The target is the bacterial hydrogenase maturation factor HypA: MHEMSLASALMEEIDRISRQNNILRIDEVELRIGVLKQVVPQVMEEAFRAVSLGTLAEGAILRQVEIGARALCEDCGMEFVPAPDDFLCPVCGKFSRNLLEGDEILLGSLTCVT

The starting design is a 74-residue minibinder: RRTMSFPPPNARRVARFDVDGRRYLMWMSKDGKRAFIQVLYPSPDGLGYFPADPGVWLTLEEFDAVYEALRAAQ

Co-folded model of the target and the binder:
């Protein structure tokens, strides 16, 4: 994962939302990060600080929330917690990569002044 | 000062699926009567997914009605 590219994409999304809502300043950005994406939080924070310079989000706090992985066994219907190298259902033993969450990076919230 | 939340923070995610390069997430309300549909687009580099639009809350009956309307328009 390239944290700088992700930070740029996040800033573009923040800009779009800000125009649509007449936002004057962003004070905090909540980013929800799936554990399977293996993002390095310090690198992500530094990347966001760099891309936000000179924007309405300059100086904003980037709050990074880890989202655990959940998978659904399609055979028995049980939800389970996979690991990067272990996608076996603990009940029936079948392999499933049907992820409900844990492999995305999502914008969770913006705290702002309008 | 206000906070804008994109998925409801207490909603349970109940489905994920991809159609034509877009990702759809479904979240269930606390009372179980409405689902929230969120559409995500990949970032230009393909590394992340971000909401492009506000989502929508619908009941199962409302989902059925939308589906029937689309089918009738075909």

All structures and outcomes described here are predictions, and none is an experimental measurement.

## Mutant 1

The binder changes at three places: arginine 1 to alanine, proline 9 to isoleucine and leucine 40 to lysine. Arg1 lies against target Thr111 and Leu40 against target Leu106, while Pro9 has no stable partner.

This mutant's predicted affinity sinks below that of the parent, meaning the best design so far, and it is dropped. No reliable bound arrangement emerges. Placing a charged lysine beside a hydrophobic leucine may be costly, but the three effects cannot be separated.

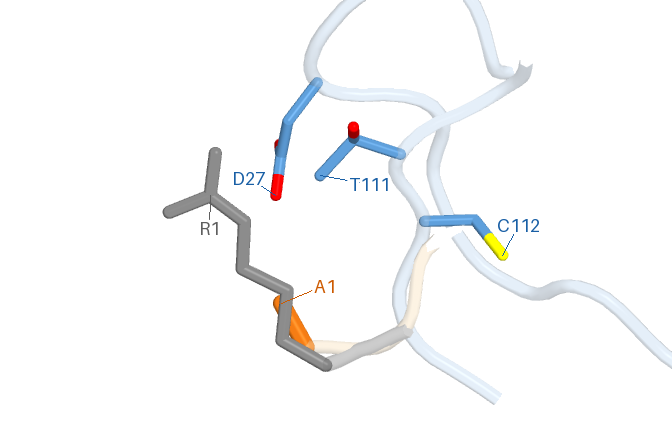
Arginine 1 to alanine, with the old side chain in gray, the new one in orange, and target Asp27, Thr111 and Cys112 in blue. These views use one predicted model apiece and draw its polar contacts as dashes; the description keeps to bonds found in a majority of the models.

## Mutant 2

The only substitution is arginine 13 to alanine. On the binder's second strand, Arg13 forms a salt bridge with target Glu104, rests on Glu101 and hydrogen-bonds to the Leu100 backbone. Its own backbone bonds to target Arg70.

Computed affinity is lower than the parent's, so the arginine stays. The mutant cannot be placed on HypA with confidence. Alanine has neither charge nor reach, and the starting interface apparently depends on this hold on an acidic patch.

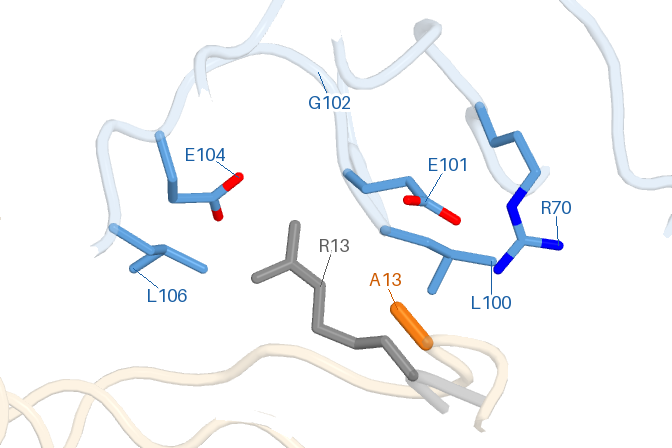
Arginine 13 to alanine, beside target Arg70, Leu100, Glu101 and Glu104.

## Mutant 3

Arginine 13 to alanine now comes with phenylalanine 50 to valine. Arg13 holds the acidic patch, while Phe50, on the fifth strand, touches target Ala9, Leu10, Glu13 and Leu107.

Against the parent, the prediction is weaker binding, and neither substitution is kept. Again the bound position is uncertain. Losing Arg13 is enough to cause that here, so we learn little about valine.

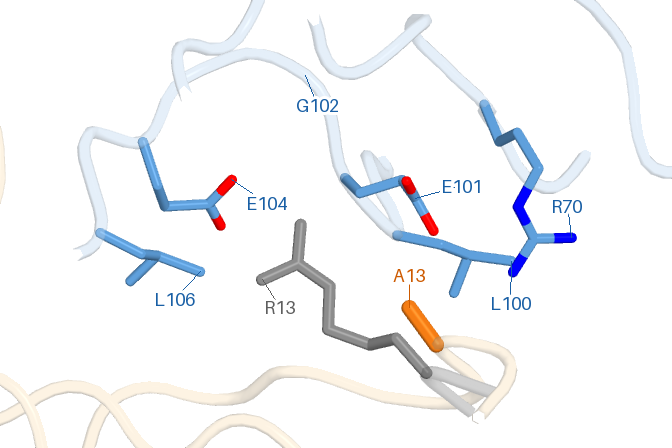
Arginine 13 to alanine, with target Arg70, Glu101, Glu104 and Leu106.

## Mutant 4

This mutant changes tyrosine 41 to arginine and glycine 48 to leucine. Tyr41, on the fourth strand, makes no lasting target contact, and the loop residue Gly48 only grazes target Leu6.

Carrying both, the binder improves in predicted binding and becomes the parent. Arg41 forms a salt bridge with target Glu13, although it also approaches the positive target Arg16. Leu48 settles against Leu6, Ala9 and Leu10 of the target helix and Ile105 of a target strand. Charge pairing and the burial of hydrophobic surface could each contribute.

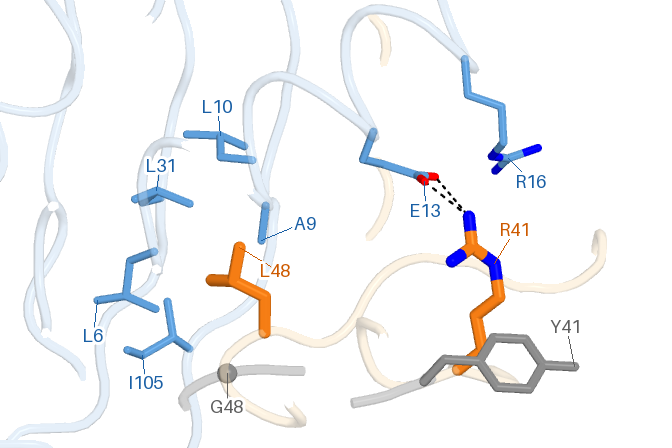
Glycine 48 to leucine and tyrosine 41 to arginine, with target Leu6, Ala9, Leu10, Glu13, Arg16 and Ile105.

## Mutant 5

Next come alanine 15 to leucine and leucine 47 to phenylalanine. Ala15 brushes target Leu100 from the second strand, and Leu47 leans on target Ser5 and Leu6 from a loop.

Following these substitutions, HypA is expected to be bound about as well as by the parent, which stays. Leu15 still only brushes Leu100. Phe47 keeps Leu6 but loses Ser5, and binder Phe6 picks up target Ile17. The larger side chains seem to find little extra surface to bury.

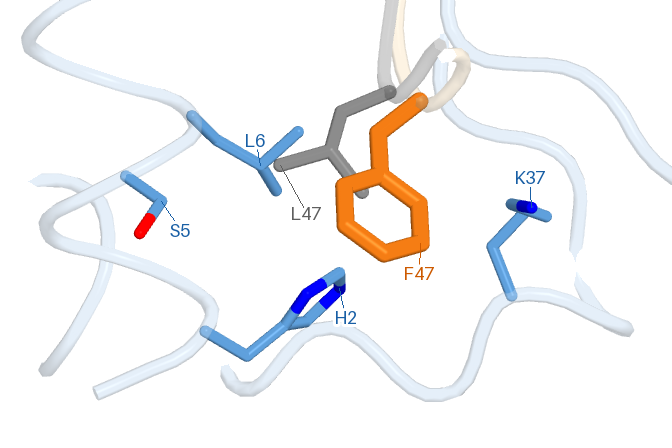
Leucine 47 to phenylalanine, near target His2, Ser5 and Leu6.

## Mutant 6

The substitutions are proline 7 to alanine and leucine 58 to isoleucine. Pro7 sits against target Gly108 just after the binder's first strand, while Leu58, on the sixth, has no steady partner in HypA.

Modelled affinity rises above the parent's, and both are carried forward. Ala7 hardly touches Gly108, Ile58 gains no contact, and binder Arg2 loses its contact with target Thr114. The contacts do not explain the gain, though removing proline's ring may let the backbone adjust to the target strand.

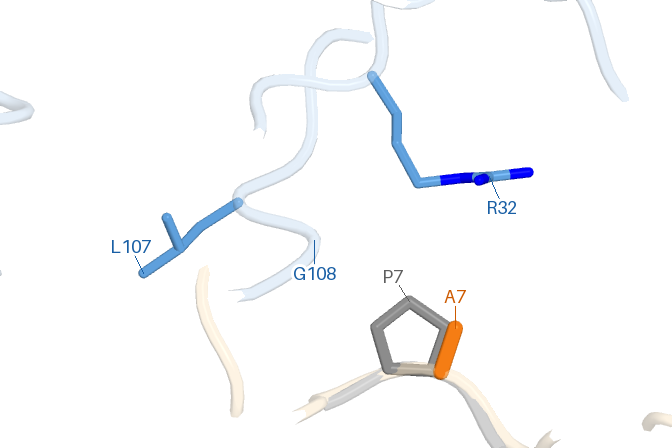
Proline 7 to alanine, near target Arg32, Leu107 and Gly108.

## Mutant 7

Here arginine 13 to tyrosine accompanies aspartate 45 to serine. Arg13 still engages target Arg70, Leu100, Glu101 and Glu104, whereas the loop residue Asp45 just skims target Ser5.

Affinity is predicted to be far lower than the parent's, and the mutant is discarded. It yields no dependable complex to inspect. Tyrosine cannot replace the salt bridge, and its rigid ring may fit poorly, but the serine could share responsibility.

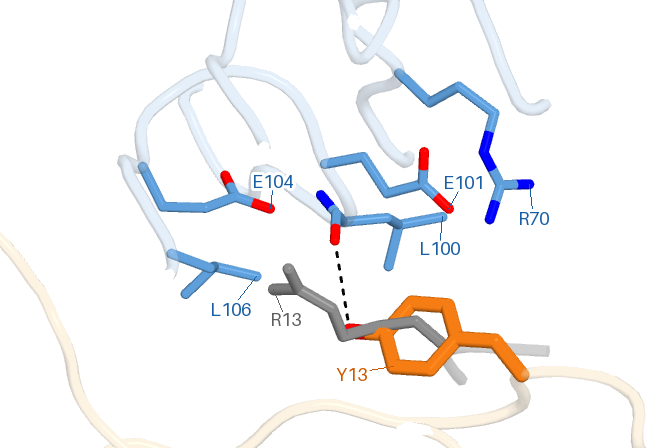
Arginine 13 to tyrosine, beside target Arg70, Leu100, Glu101 and Glu104.

## Mutant 8

Phenylalanine 50 to isoleucine is tried alone. In the parent, the ring lies against target Leu10, Glu13 and Leu107.

The computed result is higher affinity, making this the new parent. Ile50 retains Glu13 and Leu107 but gives up Leu10. Binder Ser43 now meets target Glu13, while binder Met4 loses packing against target Ile17 and Asn21, and binder Phe6 against target Leu110. A smaller, branched side chain may seat the binder more comfortably on the helix, although the contacts give no clear explanation.

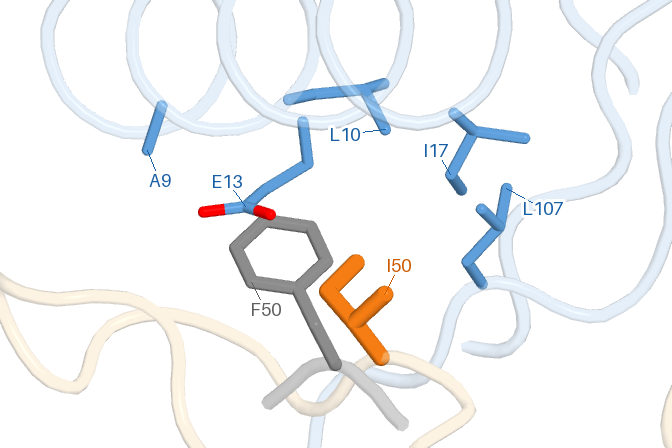
Phenylalanine 50 to isoleucine, among target Leu10, Glu13, Ile17 and Leu107.

## Mutant 9

This mutant changes leucine 40 to phenylalanine and aspartate 53 to alanine. By now Leu40 scarcely reaches target Leu106, and Asp53, on the fifth strand, has no regular target contact.

With this pair, the binder is improved in modelled binding and replaces the parent. Phe40 presses against Leu106, while Ala53 remains unengaged. Binder Phe6 regains target Leu110, and binder Ala7 touches target Arg32 and makes a backbone hydrogen bond to it. The larger ring plausibly closes a hydrophobic gap, but its effect is not isolated.

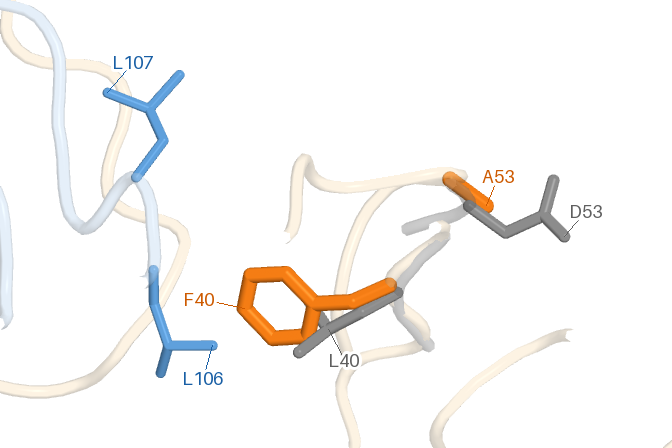
Leucine 40 to phenylalanine and aspartate 53 to alanine, with target Leu106 and Leu107.

## Mutant 10

The binder takes arginine 16 to glutamate and proline 51 to phenylalanine. Its Arg16, on the second strand, forms salt bridges with target Asp103 and Glu104 and hydrogen-bonds to the Leu99 backbone. Pro51 rests on target Leu107.

After these changes, HypA is expected to be bound far more weakly than by the parent, so both are dropped. No convincing bound position is found. Glutamate would face two other negative side chains, making repulsion a likely cause, though a bulky Phe51 might also interfere.

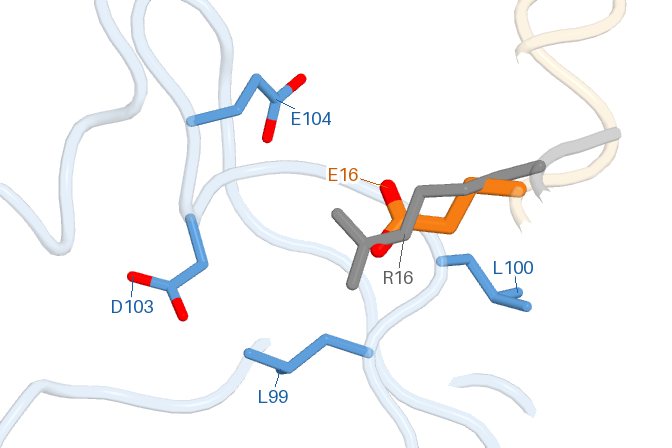
Arginine 16 to glutamate, beside target Leu99, Asp103 and Glu104.

## Mutant 11

Three substitutions arrive together: serine 5 to arginine, proline 9 to tyrosine and isoleucine 50 to valine. Binder Ser5 lightly touches target Gly108 and Ser109, Pro9 grazes target Arg32, and Ile50 lies on target Glu13 and Leu107.

Predicted affinity climbs above the parent's, and all three are kept. Arg5 forms a salt bridge with target Glu30 and a hydrogen bond with Ser109, despite the nearby positive charges of target Arg32 and Arg63. Tyr9 hydrogen-bonds to Glu30 and Arg63 and lies against the latter. Val50 keeps isoleucine's partners. The new polar network is an appealing explanation, but no single substitution can be credited.

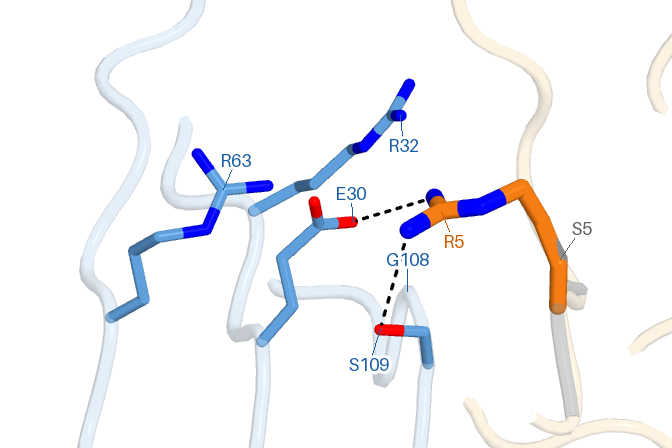
Serine 5 to arginine, near target Glu30, Arg32, Arg63 and Ser109.

## Mutant 12

Arginine 13 to alanine returns, with phenylalanine 17 to isoleucine. Arg13 now has salt bridges to both Glu101 and Glu104 of the target, while Phe17, on the same strand, has no stable target contact.

Computed affinity appears about the same as the parent's, and the parent is retained. Ala13 keeps only the backbone hydrogen bond to target Arg70, and Ile17 adds no contact. Compare mutant 2: the contacts acquired since then may have made Arg13 dispensable, although compensation by Ile17 is not excluded. A substitution's cost can depend on the rest of the design.

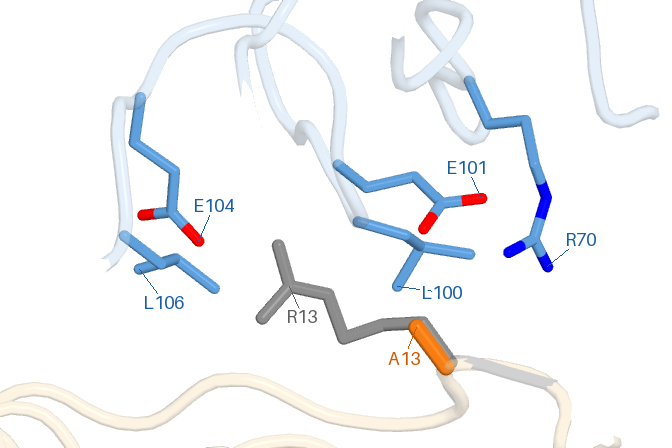
Arginine 13 to alanine, near target Arg70, Leu100, Glu101 and Glu104.

## Mutant 13

Proline 54 to glutamate alters a binder loop residue that has no persistent contact with HypA.

The prediction is similar affinity, so the parent stands. Glu54 finds no partner either, which probably explains the indifference. Elsewhere, binder Met4 and Leu48 gain contacts with target Cys112 and Leu6 respectively, and binder Arg5 loses its hydrogen bond to target Ser109.

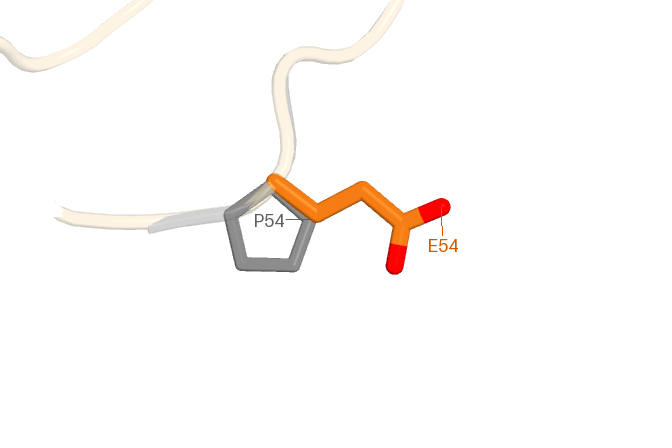
Proline 54 to glutamate, with no target residue close enough to draw.

## Mutant 14

This mutant combines proline 8 to glutamine, arginine 12 to histidine and arginine 16 to glycine. The Pro8 backbone hydrogen-bonds to target Arg32. Arg12 pairs with target Glu79 and lies against Arg70, while binder Arg16 bridges to target Asp103 and Glu104.

Carrying these, the binder is greatly impaired in predicted binding and is set aside. None of the new residues holds a steady contact, and binder Arg5 also loses its bonds to target Glu30 and Ser109. The lost salt bridges probably matter. Together with mutant 10, this points to binder Arg16, though neither mutant tests it alone.

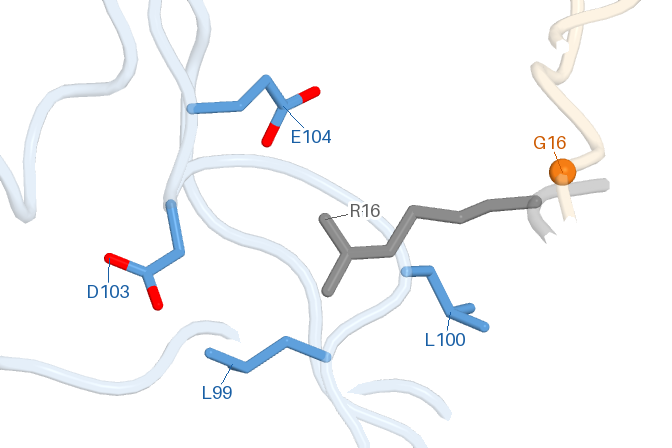
Arginine 16 to glycine, beside target Leu99, Asp103 and Glu104.

## Mutant 15

Lysine 30 to glutamate reverses a charge in a binder loop, where the lysine has no consistent target contact.

HypA is expected to be bound about as well as before, and the parent is unchanged. The glutamate makes no contact either. Charge seems to matter little this far from the target.

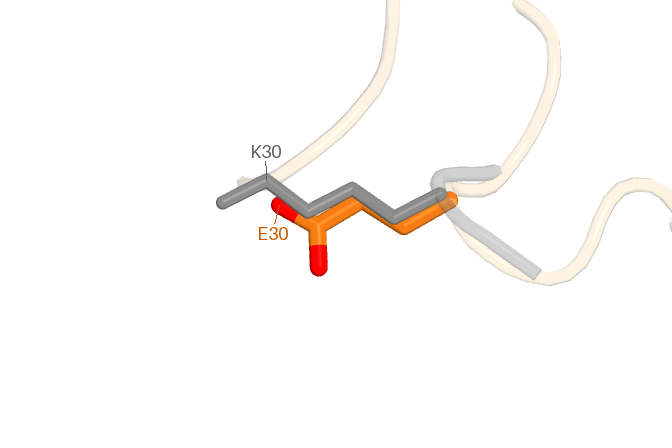
Lysine 30 to glutamate, with no target residue near enough to show.

## Mutant 16

The substitutions are alanine 7 to tyrosine and aspartate 45 to glutamate. Ala7 touches target Arg32, and its backbone hydrogen-bonds to both Arg32 and Gly108. Asp45 skims target Ser5 and Ala9.

Modelled affinity stays roughly level with the parent's, and neither is adopted. Tyr7 lies against target Arg32, Leu106 and Gly108, keeping the backbone bond to Gly108 but not to Arg32. Glu45 has no stable partner, and binder Arg5 loses its salt bridge to target Glu30. Added packing and lost polar contacts may cancel.

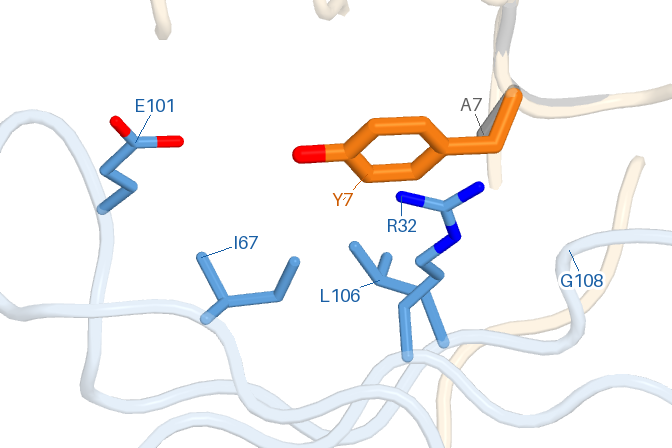
Alanine 7 to tyrosine, among target Arg32, Leu106 and Gly108.

## Mutant 17

Tyrosine 9 to alanine is paired with phenylalanine 40 to methionine. Tyr9 hydrogen-bonds to target Glu30 and Arg63, and Phe40 covers target Leu106.

Predicted affinity seems much the same as the parent's, so the parent remains. Ala9 only grazes target Arg32, and Met40 target Leu107. Binder Arg5 and Pro51 lose contacts with target Ser109 and Leu107 respectively, while binder Met4 gains target Cys112. The contacts do not explain why these losses cost so little, but apparently neither aromatic ring is essential here.

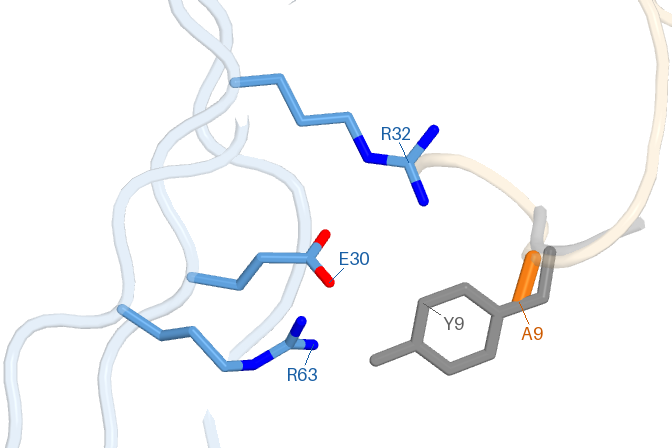
Tyrosine 9 to alanine, near target Glu30, Arg32 and Arg63.

## What the predictions favor

The best design overall is mutant 11, which includes the substitutions of mutants 4, 6, 8 and 9. It is predicted to bind far better than the starting design, with a confidently modelled interface.

Its sequence is: RRTMRFAPYNARRVARFDVDGRRYLMWMSKDGKRAFIQVFRPSPDGLLYVPAAPGVWITLEEFDAVYEALRAAQ

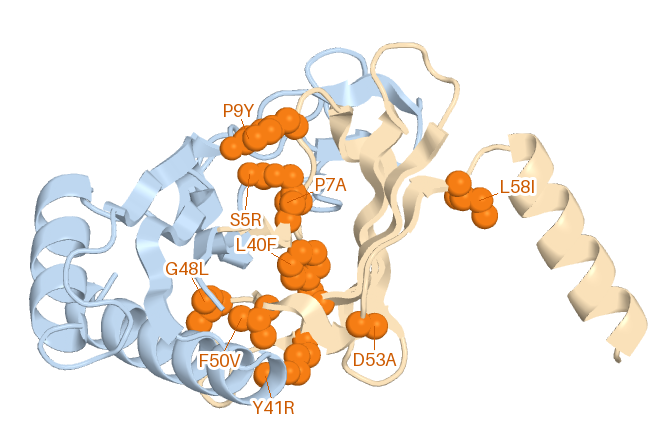
The whole final complex, with HypA pale blue, the binder pale orange and the side chains that differ from the start as orange spheres.

The predictions favor a binder that pairs its backbone with HypA's strand from Ile105 to Cys112, here through binder residues 2, 4, 6, 7 and 49. At position 7, alanine or tyrosine offers a backbone NH that proline lacks.

Around that pairing, they favor hydrophobic side chains: leucine at 48 against target Ala9, Leu10 and Ile105, a compact isoleucine or valine at 50 against target Leu107, and phenylalanine or methionine at 40. Extra bulk at 15 and 47 brings no evident benefit.

HypA's acidic patches appear to suit arginine. Binder Arg16, facing target Asp103 and Glu104, looks especially worth preserving. Binder Arg13 pairs with target Glu101 and Glu104 and seems to matter most in the earlier designs. Arginines at 5, 12 and 41 meet target Glu30, Glu79 and Glu13 respectively, although none is tested alone.

The changes to avoid are stripping arginines from the second strand and, probably, placing a negative charge at 16 or a lysine at 40. Charge changes away from the interface, at binder positions 30 and 54, leave predicted binding about where it is.